# Interface changes in an antibody Fv designed against a DUF6922 protein

A loop tryptophan was the most distinctive residue of the site on the target, a DUF6922 domain-containing protein from Bacillota. The binder was an antibody Fv.

Target sequence: MKKTIPERFKIYFWDVNIDEIDLEKHKRFVIERILNYGDHQALFWLKENYDETMIKEAVKKSRNLTRKTARFWQAYFNLSEEEMRCFTKF

Starting design: VH: QVQLVESGGGLVQPGGSLRLSCAASGFTFRNYIMSWVRQAPGKGLEWVSAINNSGGSTYYADSVKGRFTISRDNSKNTLYLQMNSLRAEDTAVYYCARRDVPLSDRIDSYVWGQGTLVTVSS VL: QSALTQPASVSGSPGQSITISCTGTSSDVGNLLFVSWYQQHPGKAPKLMIYGVDKRPSGVSNRFSGSKSGNTASLTISGLQAGDEADYYCSSAAVKEMTYVFGTGTKVEIK

Co-folded model of the target and the binder:
Amino acid sequence: MKKTIPERFKIYFWDVNIDEIDLEKHKRFVIERILNYGDHQALFWLKENYDETMIKEAVKKSRNLTRKTARFWQAYFNLSEEEMRCFTKF
Amino acid sequence: QVQLVESGGGLVQPGGSLRLSCAASGFTFRNYIMSWVRQAPGKGLEWVSAINNSGGSTYYADSVKGRFTISRDNSKNTLYLQMNSLRAEDTAVYYCARRDVPLSDRIDSYVWGQGTLVTVSS
Amino acid sequence: QSALTQPASVSGSPGQSITISCTGTSSDVGNLLFVSWYQQHPGKAPKLMIYGVDKRPSGVSNRFSGSKSGNTASLTISGLQAGDEADYYCSSAAVKEMTYVFGTGTKVEIK
């Protein structure tokens, strides 16, 4: 059975058609949204569905992290600004 | 061909009510988040409200909360805006708009209706 | 409440490049995660020109490009043409507040 976003976390995806979200195909978007806006329970759920390597890659390659989120996960993963697209030019 | 046709605008006194309709065609209406956006004469665009694909979740700008109600009838491919307790500052052209989903790589054209004018005159 | 601030007008000569700024003034909108740009000619409905900060829908000229830096998104129109005279609006979701915001609007004038 295909995994979906738990009902209690759907508020973080209010602005998109939730039925179109595929946790494998849209993993970057799901990770971005939970890292930006999710609570502790949402982050725990995220880590159950994506390993730390996938989360680290999203942090490095995403252009869609808030400044607060980008700085937090930069420190957490000990990343330079040059390693993160959020801090480089488009 | 994707079309959005608004209706129900007109002249109304302050404190009055109007119901706007938007007939959708040319796409699978029930799959899209829909919005109302208004533009006062000579002014900029102002987002008013949005409703999710099923109609189960609704969102409003602070300026209209408690006075306006967005709804949809997926069996009739129609979006609605019930406007109550109208004020002079609600005078605007009201556009129906389909919101594209940013997680998709595919983009059809965004479709705005031509708008319907609501005039609230004391 | 979130706000997106744009200059009231920007002008240029035919063939020049111009840039329209869009600055987020709140903590939610200032992140500019989902920035779109709309063109509106007088009496017409708005037309989407850029979505996702820098992506063009099919049918939009590659003379239109988008970018962002800090809390400011930019729309650049290269090779300015008479048909580019219009009002331009940025927009963004205020994801935390569960609303959408349009910018204050910029009139582009050709001299």

Binder residues carry the prefix H: (heavy chain) or L: (light chain), and target residues carry none; numbering is sequential along each chain rather than by an antibody scheme. All structures and outcomes were computed, not measured, with each effect inferred by comparing predicted interfaces.

At the start, the tryptophan, W14, lay against CDR-H2 and CDR-L3. The heavy chain also covered D15 to N17 and a patch around F29, while the light chain reached Y37, N64, T66, R67 and F90.

## 1. H:Y59F + L:M98Q

The H:Y59F + L:M98Q changes seemed to help predicted binding. Position H:59 in CDR-H2 lost a hydroxyl, and L:98 in CDR-L3 exchanged a thioether for a polar amide. Both still lay against W14, so the contacts did not explain the gain. This became the best design so far.

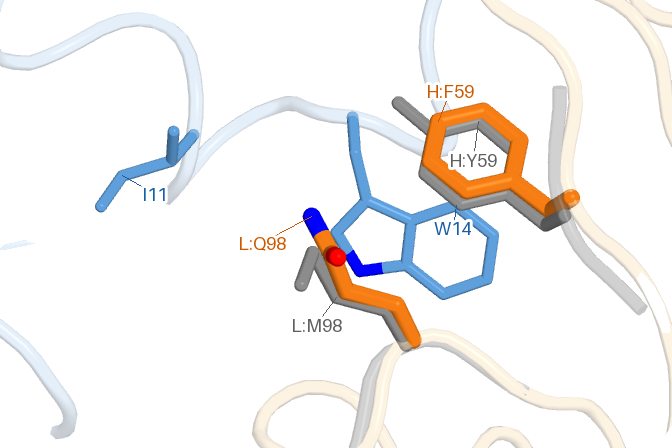
L:M98Q and H:Y59F beside target I11 and W14, with old side chains gray, new ones orange and target residues blue. These views use one predicted model apiece and draw its polar contacts as dashes; the text goes by what most predictions agree on, which may be fewer bonds.

## 2. H:I33N + L:N31R

Once H:I33N + L:N31R was introduced, the modelled interaction weakened sharply. In CDR-H1, H:I33 had rested on D15 and V16; asparagine instead hydrogen-bonded to the D15 backbone. In CDR-L1, L:N31 had touched T66 and bonded to the R67 backbone, whereas arginine made no lasting contact, perhaps repelled by R67. A new contact between L:K96 and Y37 did not compensate, and neither change was kept.

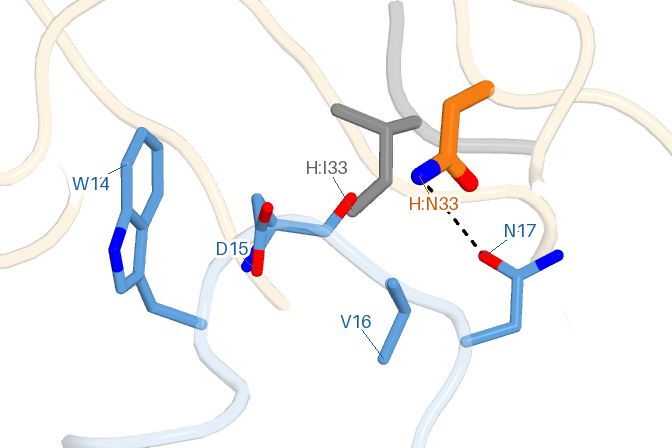
H:I33N beside target W14, D15, V16 and N17.

## 3. L:N31D + L:Q98V

The L:N31D + L:Q98V mutant was expected to bind far less avidly than the best design so far. It could not be placed reliably on the target, leaving its contacts unknown. Aspartate added negative charge near R67, and valine shortened the side chain facing W14. The loss could not be assigned to either, and both were dropped.

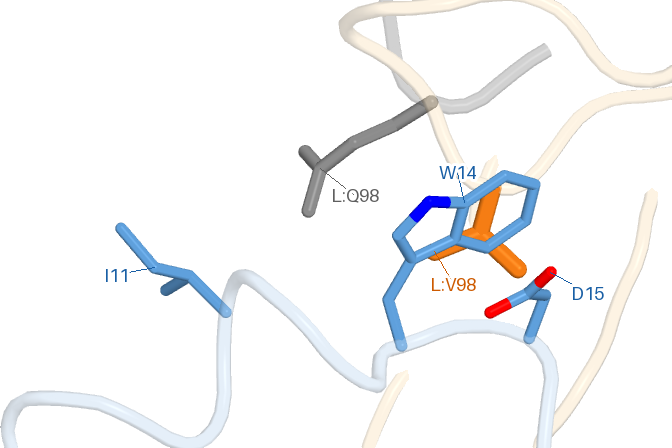
L:Q98V laid onto the earlier design's pose, with target I11, W14 and D15.

## 4. L:N31R + L:Q98M

The model suggested that L:N31R + L:Q98M left affinity much lower than before, with no dependable binding geometry. Methionine had already lain against W14 in the starting design, so suspicion fell on the arginine, which again put positive charge near R67. The pair was discarded.

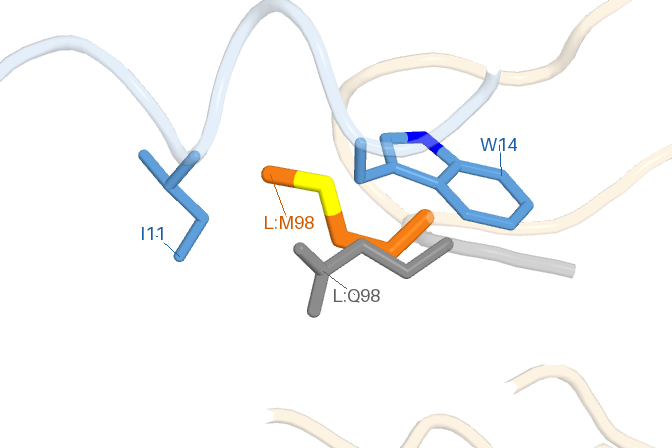
L:Q98M beside target I11 and W14.

## 5. H:I33G + H:L103S + L:L33I + L:Q98E

For the H:I33G + H:L103S + L:L33I + L:Q98E variant, predicted binding deteriorated greatly, and its placement was uncertain. Glycine removed the side chain covering D15 and V16. Serine replaced the CDR-H3 leucine that met E20, I21, H26 and F29. Isoleucine altered the CDR-L1 shape facing N64 and T66, and glutamate put a charge beside W14. Lost nonpolar surface was a plausible cause, and nothing was retained.

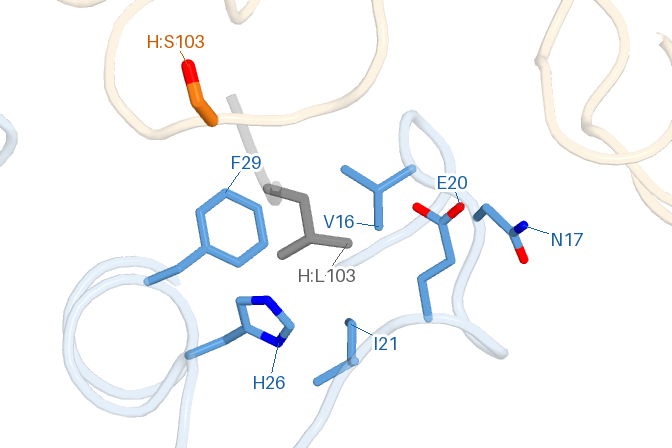
H:L103S laid onto the earlier design's pose, with target V16, N17, E20, I21, H26 and F29.

## 6. H:N53R + L:L33V

With H:N53R + L:L33V, the binder was predicted to be far looser than the best design so far. No reliable complex emerged. The compact amide of H:N53 in CDR-H2 had hydrogen-bonded to N17, a fit that arginine might not reproduce, while valine shortened the reach toward N64 and T66. Both changes were set aside.

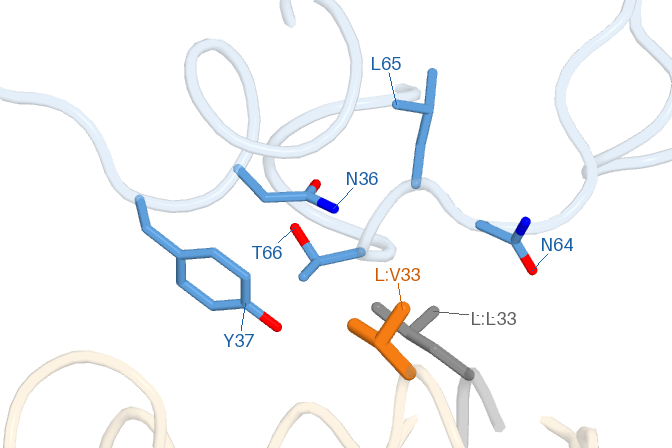
L:L33V beside target N36, Y37, N64, L65 and T66.

## 7. H:I33K + L:G30Q

The H:I33K + L:G30Q changes seemed to hurt predicted binding severely, leaving the binder's position unresolved. Lysine placed a charge where isoleucine had covered V16, with no evident benefit from the acidic D15 nearby. Glutamine may have constrained CDR-L1, where the L:G30 backbone had bonded to R67. Neither was carried forward.

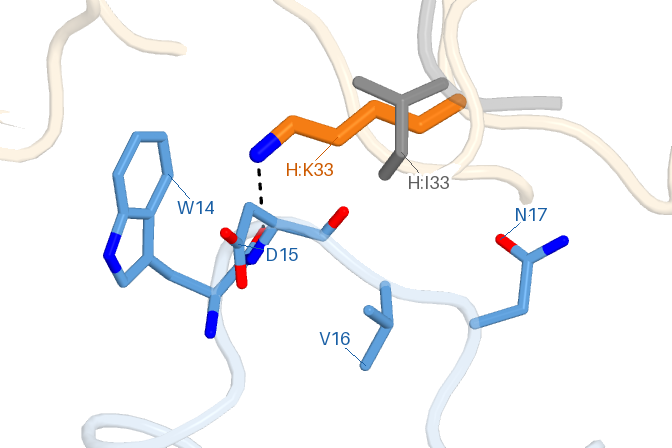
H:I33K beside target W14, D15, V16 and N17.

## 8. L:L33V + L:V53S

Once L:L33V + L:V53S was introduced, the modelled interaction weakened. The shorter L:V33 kept N64 but lost T66. In CDR-L2, serine gave up the contact L:V53 had made with F90, and the framework residue L:K68 also left that ring. Reduced nonpolar coverage probably accounted for the decline, and the changes were not kept.

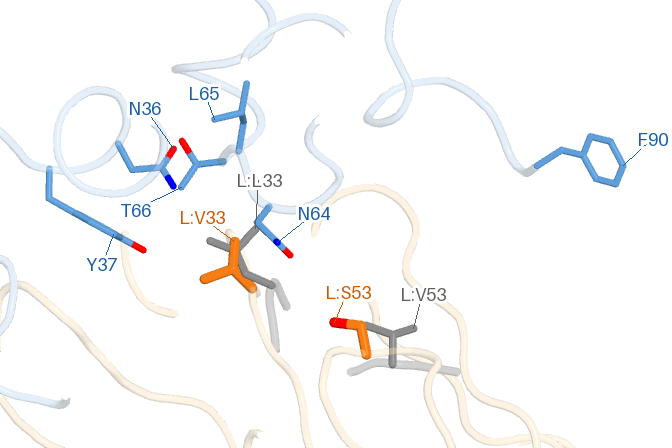
L:L33V and L:V53S beside target N36, Y37, N64, L65, T66 and F90.

## 9. H:N53D + H:L103P + L:L33V + L:V95N

The H:N53D + H:L103P + L:L33V + L:V95N mutant was expected to bind much less avidly, and no trustworthy arrangement was found. Aspartate removed a hydrogen-bond donor beside N17, proline restricted the loop facing F29, and valine again shortened L:33. Asparagine replaced L:V95, which had rested against R33 and Y37 while its backbone bonded to W14. Any could have contributed, and all were dropped.

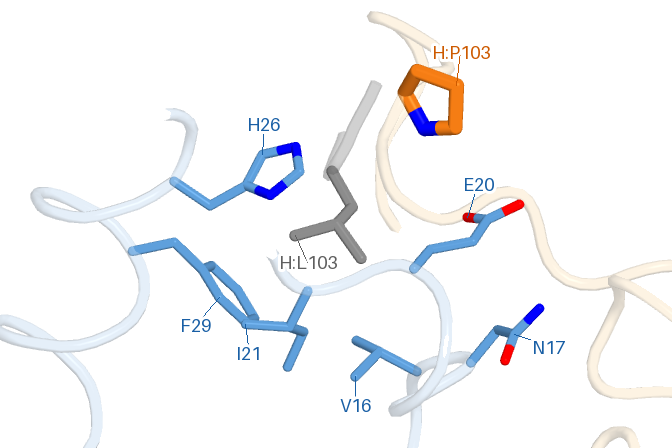
H:L103P laid onto the earlier design's pose, with target V16, N17, E20, I21, H26 and F29.

## 10. H:N53L + L:D28G + L:N31W + L:Q98L

The model suggested that H:N53L + L:D28G + L:N31W + L:Q98L left affinity far lower, with the docking uncertain. Leucine at H:53 could not hydrogen-bond to N17, and tryptophan may have crowded T66 and R67. Glycine replaced a residue that only grazed Y37, while L:98 became nonpolar beside W14. The set was discarded.

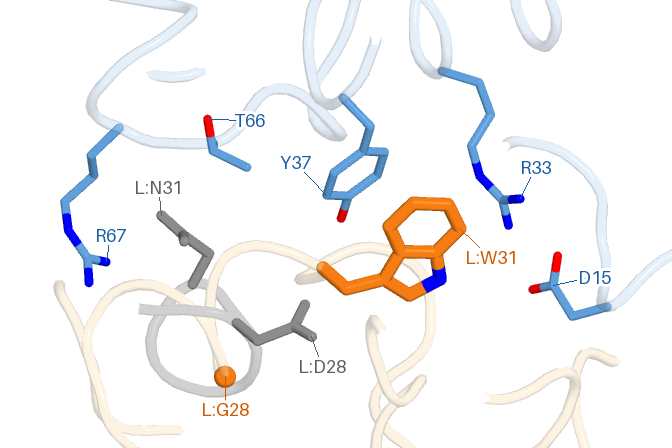
L:N31W and L:D28G laid onto the earlier design's pose, with target D15, R33, Y37, T66 and R67.

## 11. H:F59L + H:L103N + L:D54Q + L:Q98E

For the H:F59L + H:L103N + L:D54Q + L:Q98E variant, computed binding deteriorated steeply, and no credible complex formed. Position H:59 lost its ring beside W14, L:98 gained a charge there, and H:103 became polar opposite F29. Glutamine also removed the charge with which L:D54, next to F90, had formed a salt bridge to R63. These effects could not be separated, and none was retained.

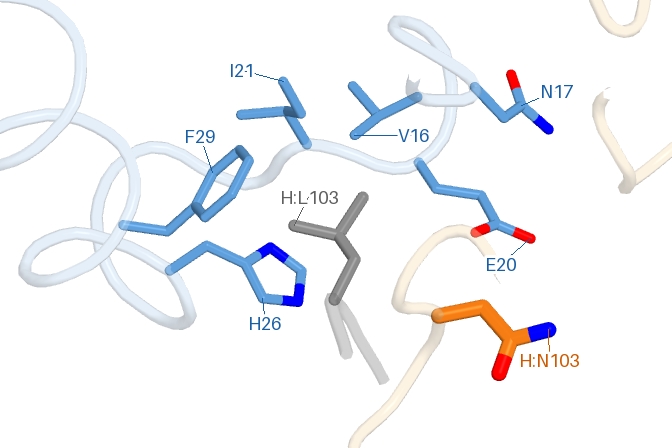
H:L103N laid onto the earlier design's pose, with target V16, N17, E20, I21, H26 and F29.

## 12. L:G30E + L:V53N

With L:G30E + L:V53N, the binder was predicted to be much looser. L:G30 had bonded to R67 through its backbone; glutamate touched T66 and R67 and bonded to the backbones of R67 and target K68. Elsewhere, L:L33 gained Y37 and L:F34 gained F29. However, L:N53 merely brushed N64, and both it and L:K68 lost F90. As in design 8, uncovering F90 may have been costly, and the pair was dropped.

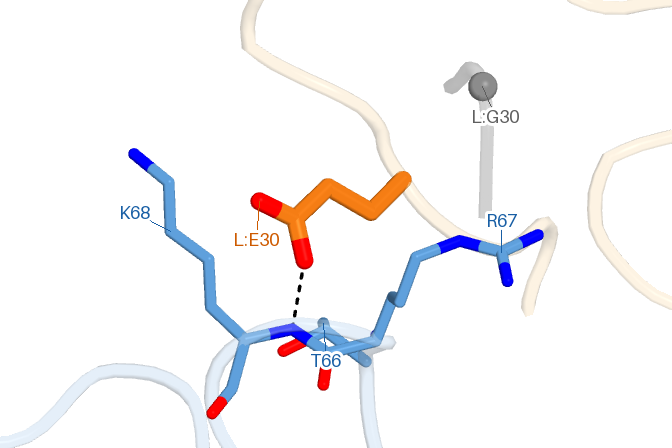
L:G30E beside target T66, R67 and K68.

## 13. H:I33V + H:F59Y + L:Q98M + L:T99S

The H:I33V + H:F59Y + L:Q98M + L:T99S changes seemed to hurt predicted binding badly, and the binder could not be positioned with confidence. Tyrosine and methionine restored the starting residues beside W14. The new elements each removed a methyl group, from H:I33 over D15 and V16 and from L:T99 at the fringe of W14. The first looked the likelier liability but was not isolated. Nothing was kept.

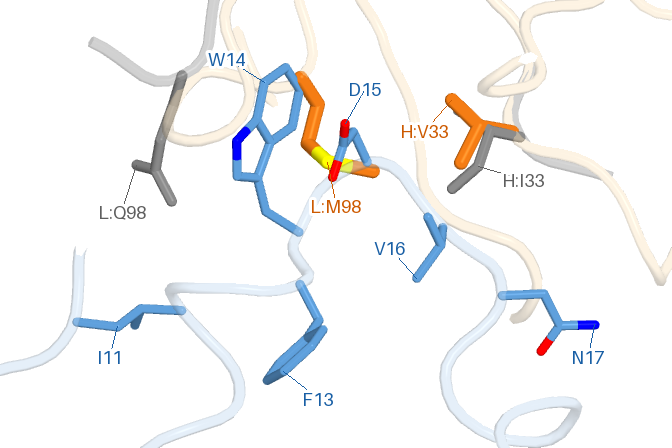
H:I33V and L:Q98M laid onto the earlier design's pose, with target I11, F13, W14, D15, V16 and N17.

## 14. H:F59Y + H:D100N + L:F34Y + L:T99S

Once H:F59Y + H:D100N + L:F34Y + L:T99S was introduced, the modelled interaction strengthened. H:Y59 stayed against W14, L:Y34 in CDR-L1 stayed against N64, and L:S99 still only skimmed W14. Position H:100 in CDR-H3 lost its charge but had no persistent target contact either way. The contacts thus left the gain unexplained, although H:F59Y and L:T99S were evidently tolerable here. This became the best design so far.

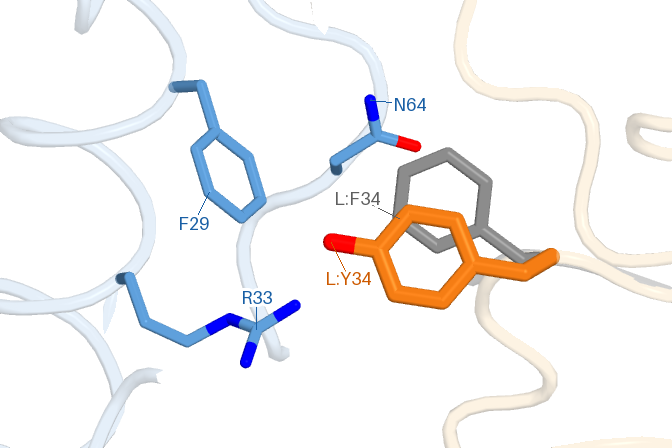
L:F34Y beside target F29, R33 and N64.

## 15. H:Y59F + H:L103V + H:R106H + L:Y34W

The H:Y59F + H:L103V + H:R106H + L:Y34W mutant was expected to bind less avidly than the best design so far. The rings at H:59 and L:34 kept W14 and N64, respectively. Valine at H:103 retained V16, H26 and F29 but lost E20 and I21, and histidine lost the marginal contact of H:R106 with N64. Shorter reach from CDR-H3 was a plausible cause, and the changes were discarded.

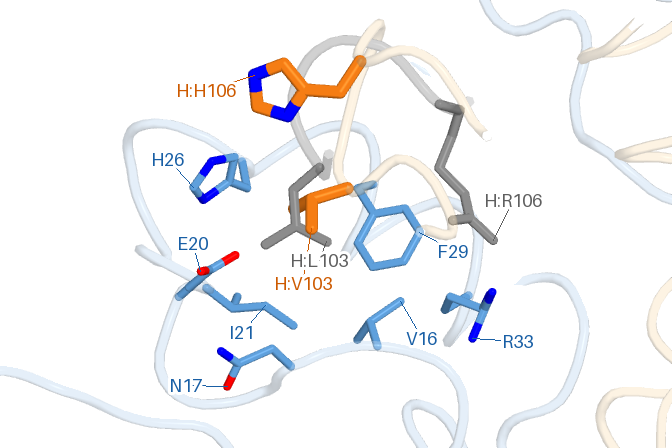
H:L103V and H:R106H beside target V16, N17, E20, I21, H26, F29 and R33.

## 16. L:N31D + L:A93V

The model suggested that L:N31D + L:A93V left affinity higher than before. Aspartate preserved the T66 contact and the bond to the R67 backbone, and added a salt bridge to R67. Valine in CDR-L3 reached W14, which alanine had not steadily done. L:L33 also met T66 and L:Y34 hydrogen-bonded to R33, although L:K55 approached the like-charged R63. Both changes were kept. The contrast with design 3 suggested that aspartate's effect depended on its background, or that L:Q98V had caused that loss.

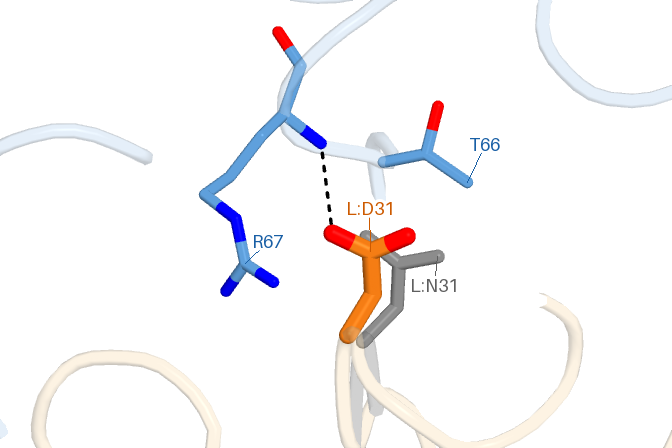
L:N31D beside target T66 and R67.

## Final design and site preferences

Design 16 was the best overall, with a confidently modelled interface and predicted binding far better than at the start. It carried H:D100N + L:N31D + L:F34Y + L:A93V + L:M98Q + L:T99S.

Final sequence: VH: QVQLVESGGGLVQPGGSLRLSCAASGFTFRNYIMSWVRQAPGKGLEWVSAINNSGGSTYYADSVKGRFTISRDNSKNTLYLQMNSLRAEDTAVYYCARRNVPLSDRIDSYVWGQGTLVTVSS VL: QSALTQPASVSGSPGQSITISCTGTSSDVGDLLYVSWYQQHPGKAPKLMIYGVDKRPSGVSNRFSGSKSGNTASLTISGLQAGDEADYYCSSVAVKEQSYVFGTGTKVEIK

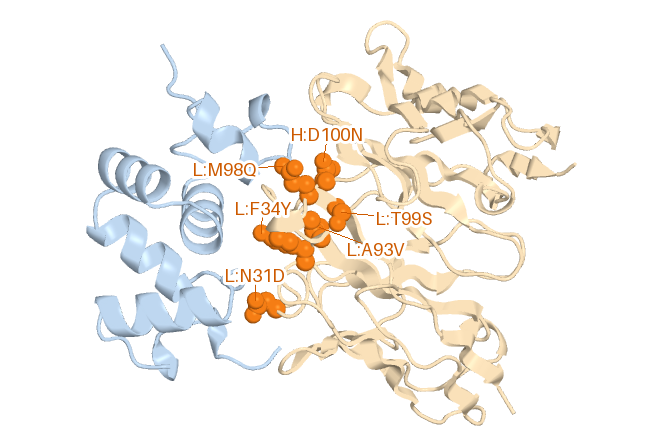
The final complex, with the target pale blue, the binder pale orange and side chains differing from the start shown as orange spheres.

Because changes always came in groups, individual preferences remained inferences. The predictions favored enclosing W14 with an aromatic ring at H:59, valine at L:93, glutamine at L:98, and L:V95 and L:Y100 alongside. They also favored nonpolar side chains of sufficient reach: H:I33 on D15 and V16, H:L103 on H26 and F29, L:L33 on N64 and T66, and L:V53 on F90.

The favored polar partners were H:N53 for N17 and D19, L:Y34 for R33, H:R106 for E20, and aspartates at L:31 and L:54 for R67 and R63. The predictions argued against arginine or tryptophan at L:31, replacing H:N53 or L:G30, and making H:33, H:103, L:33 or L:53 smaller or more polar.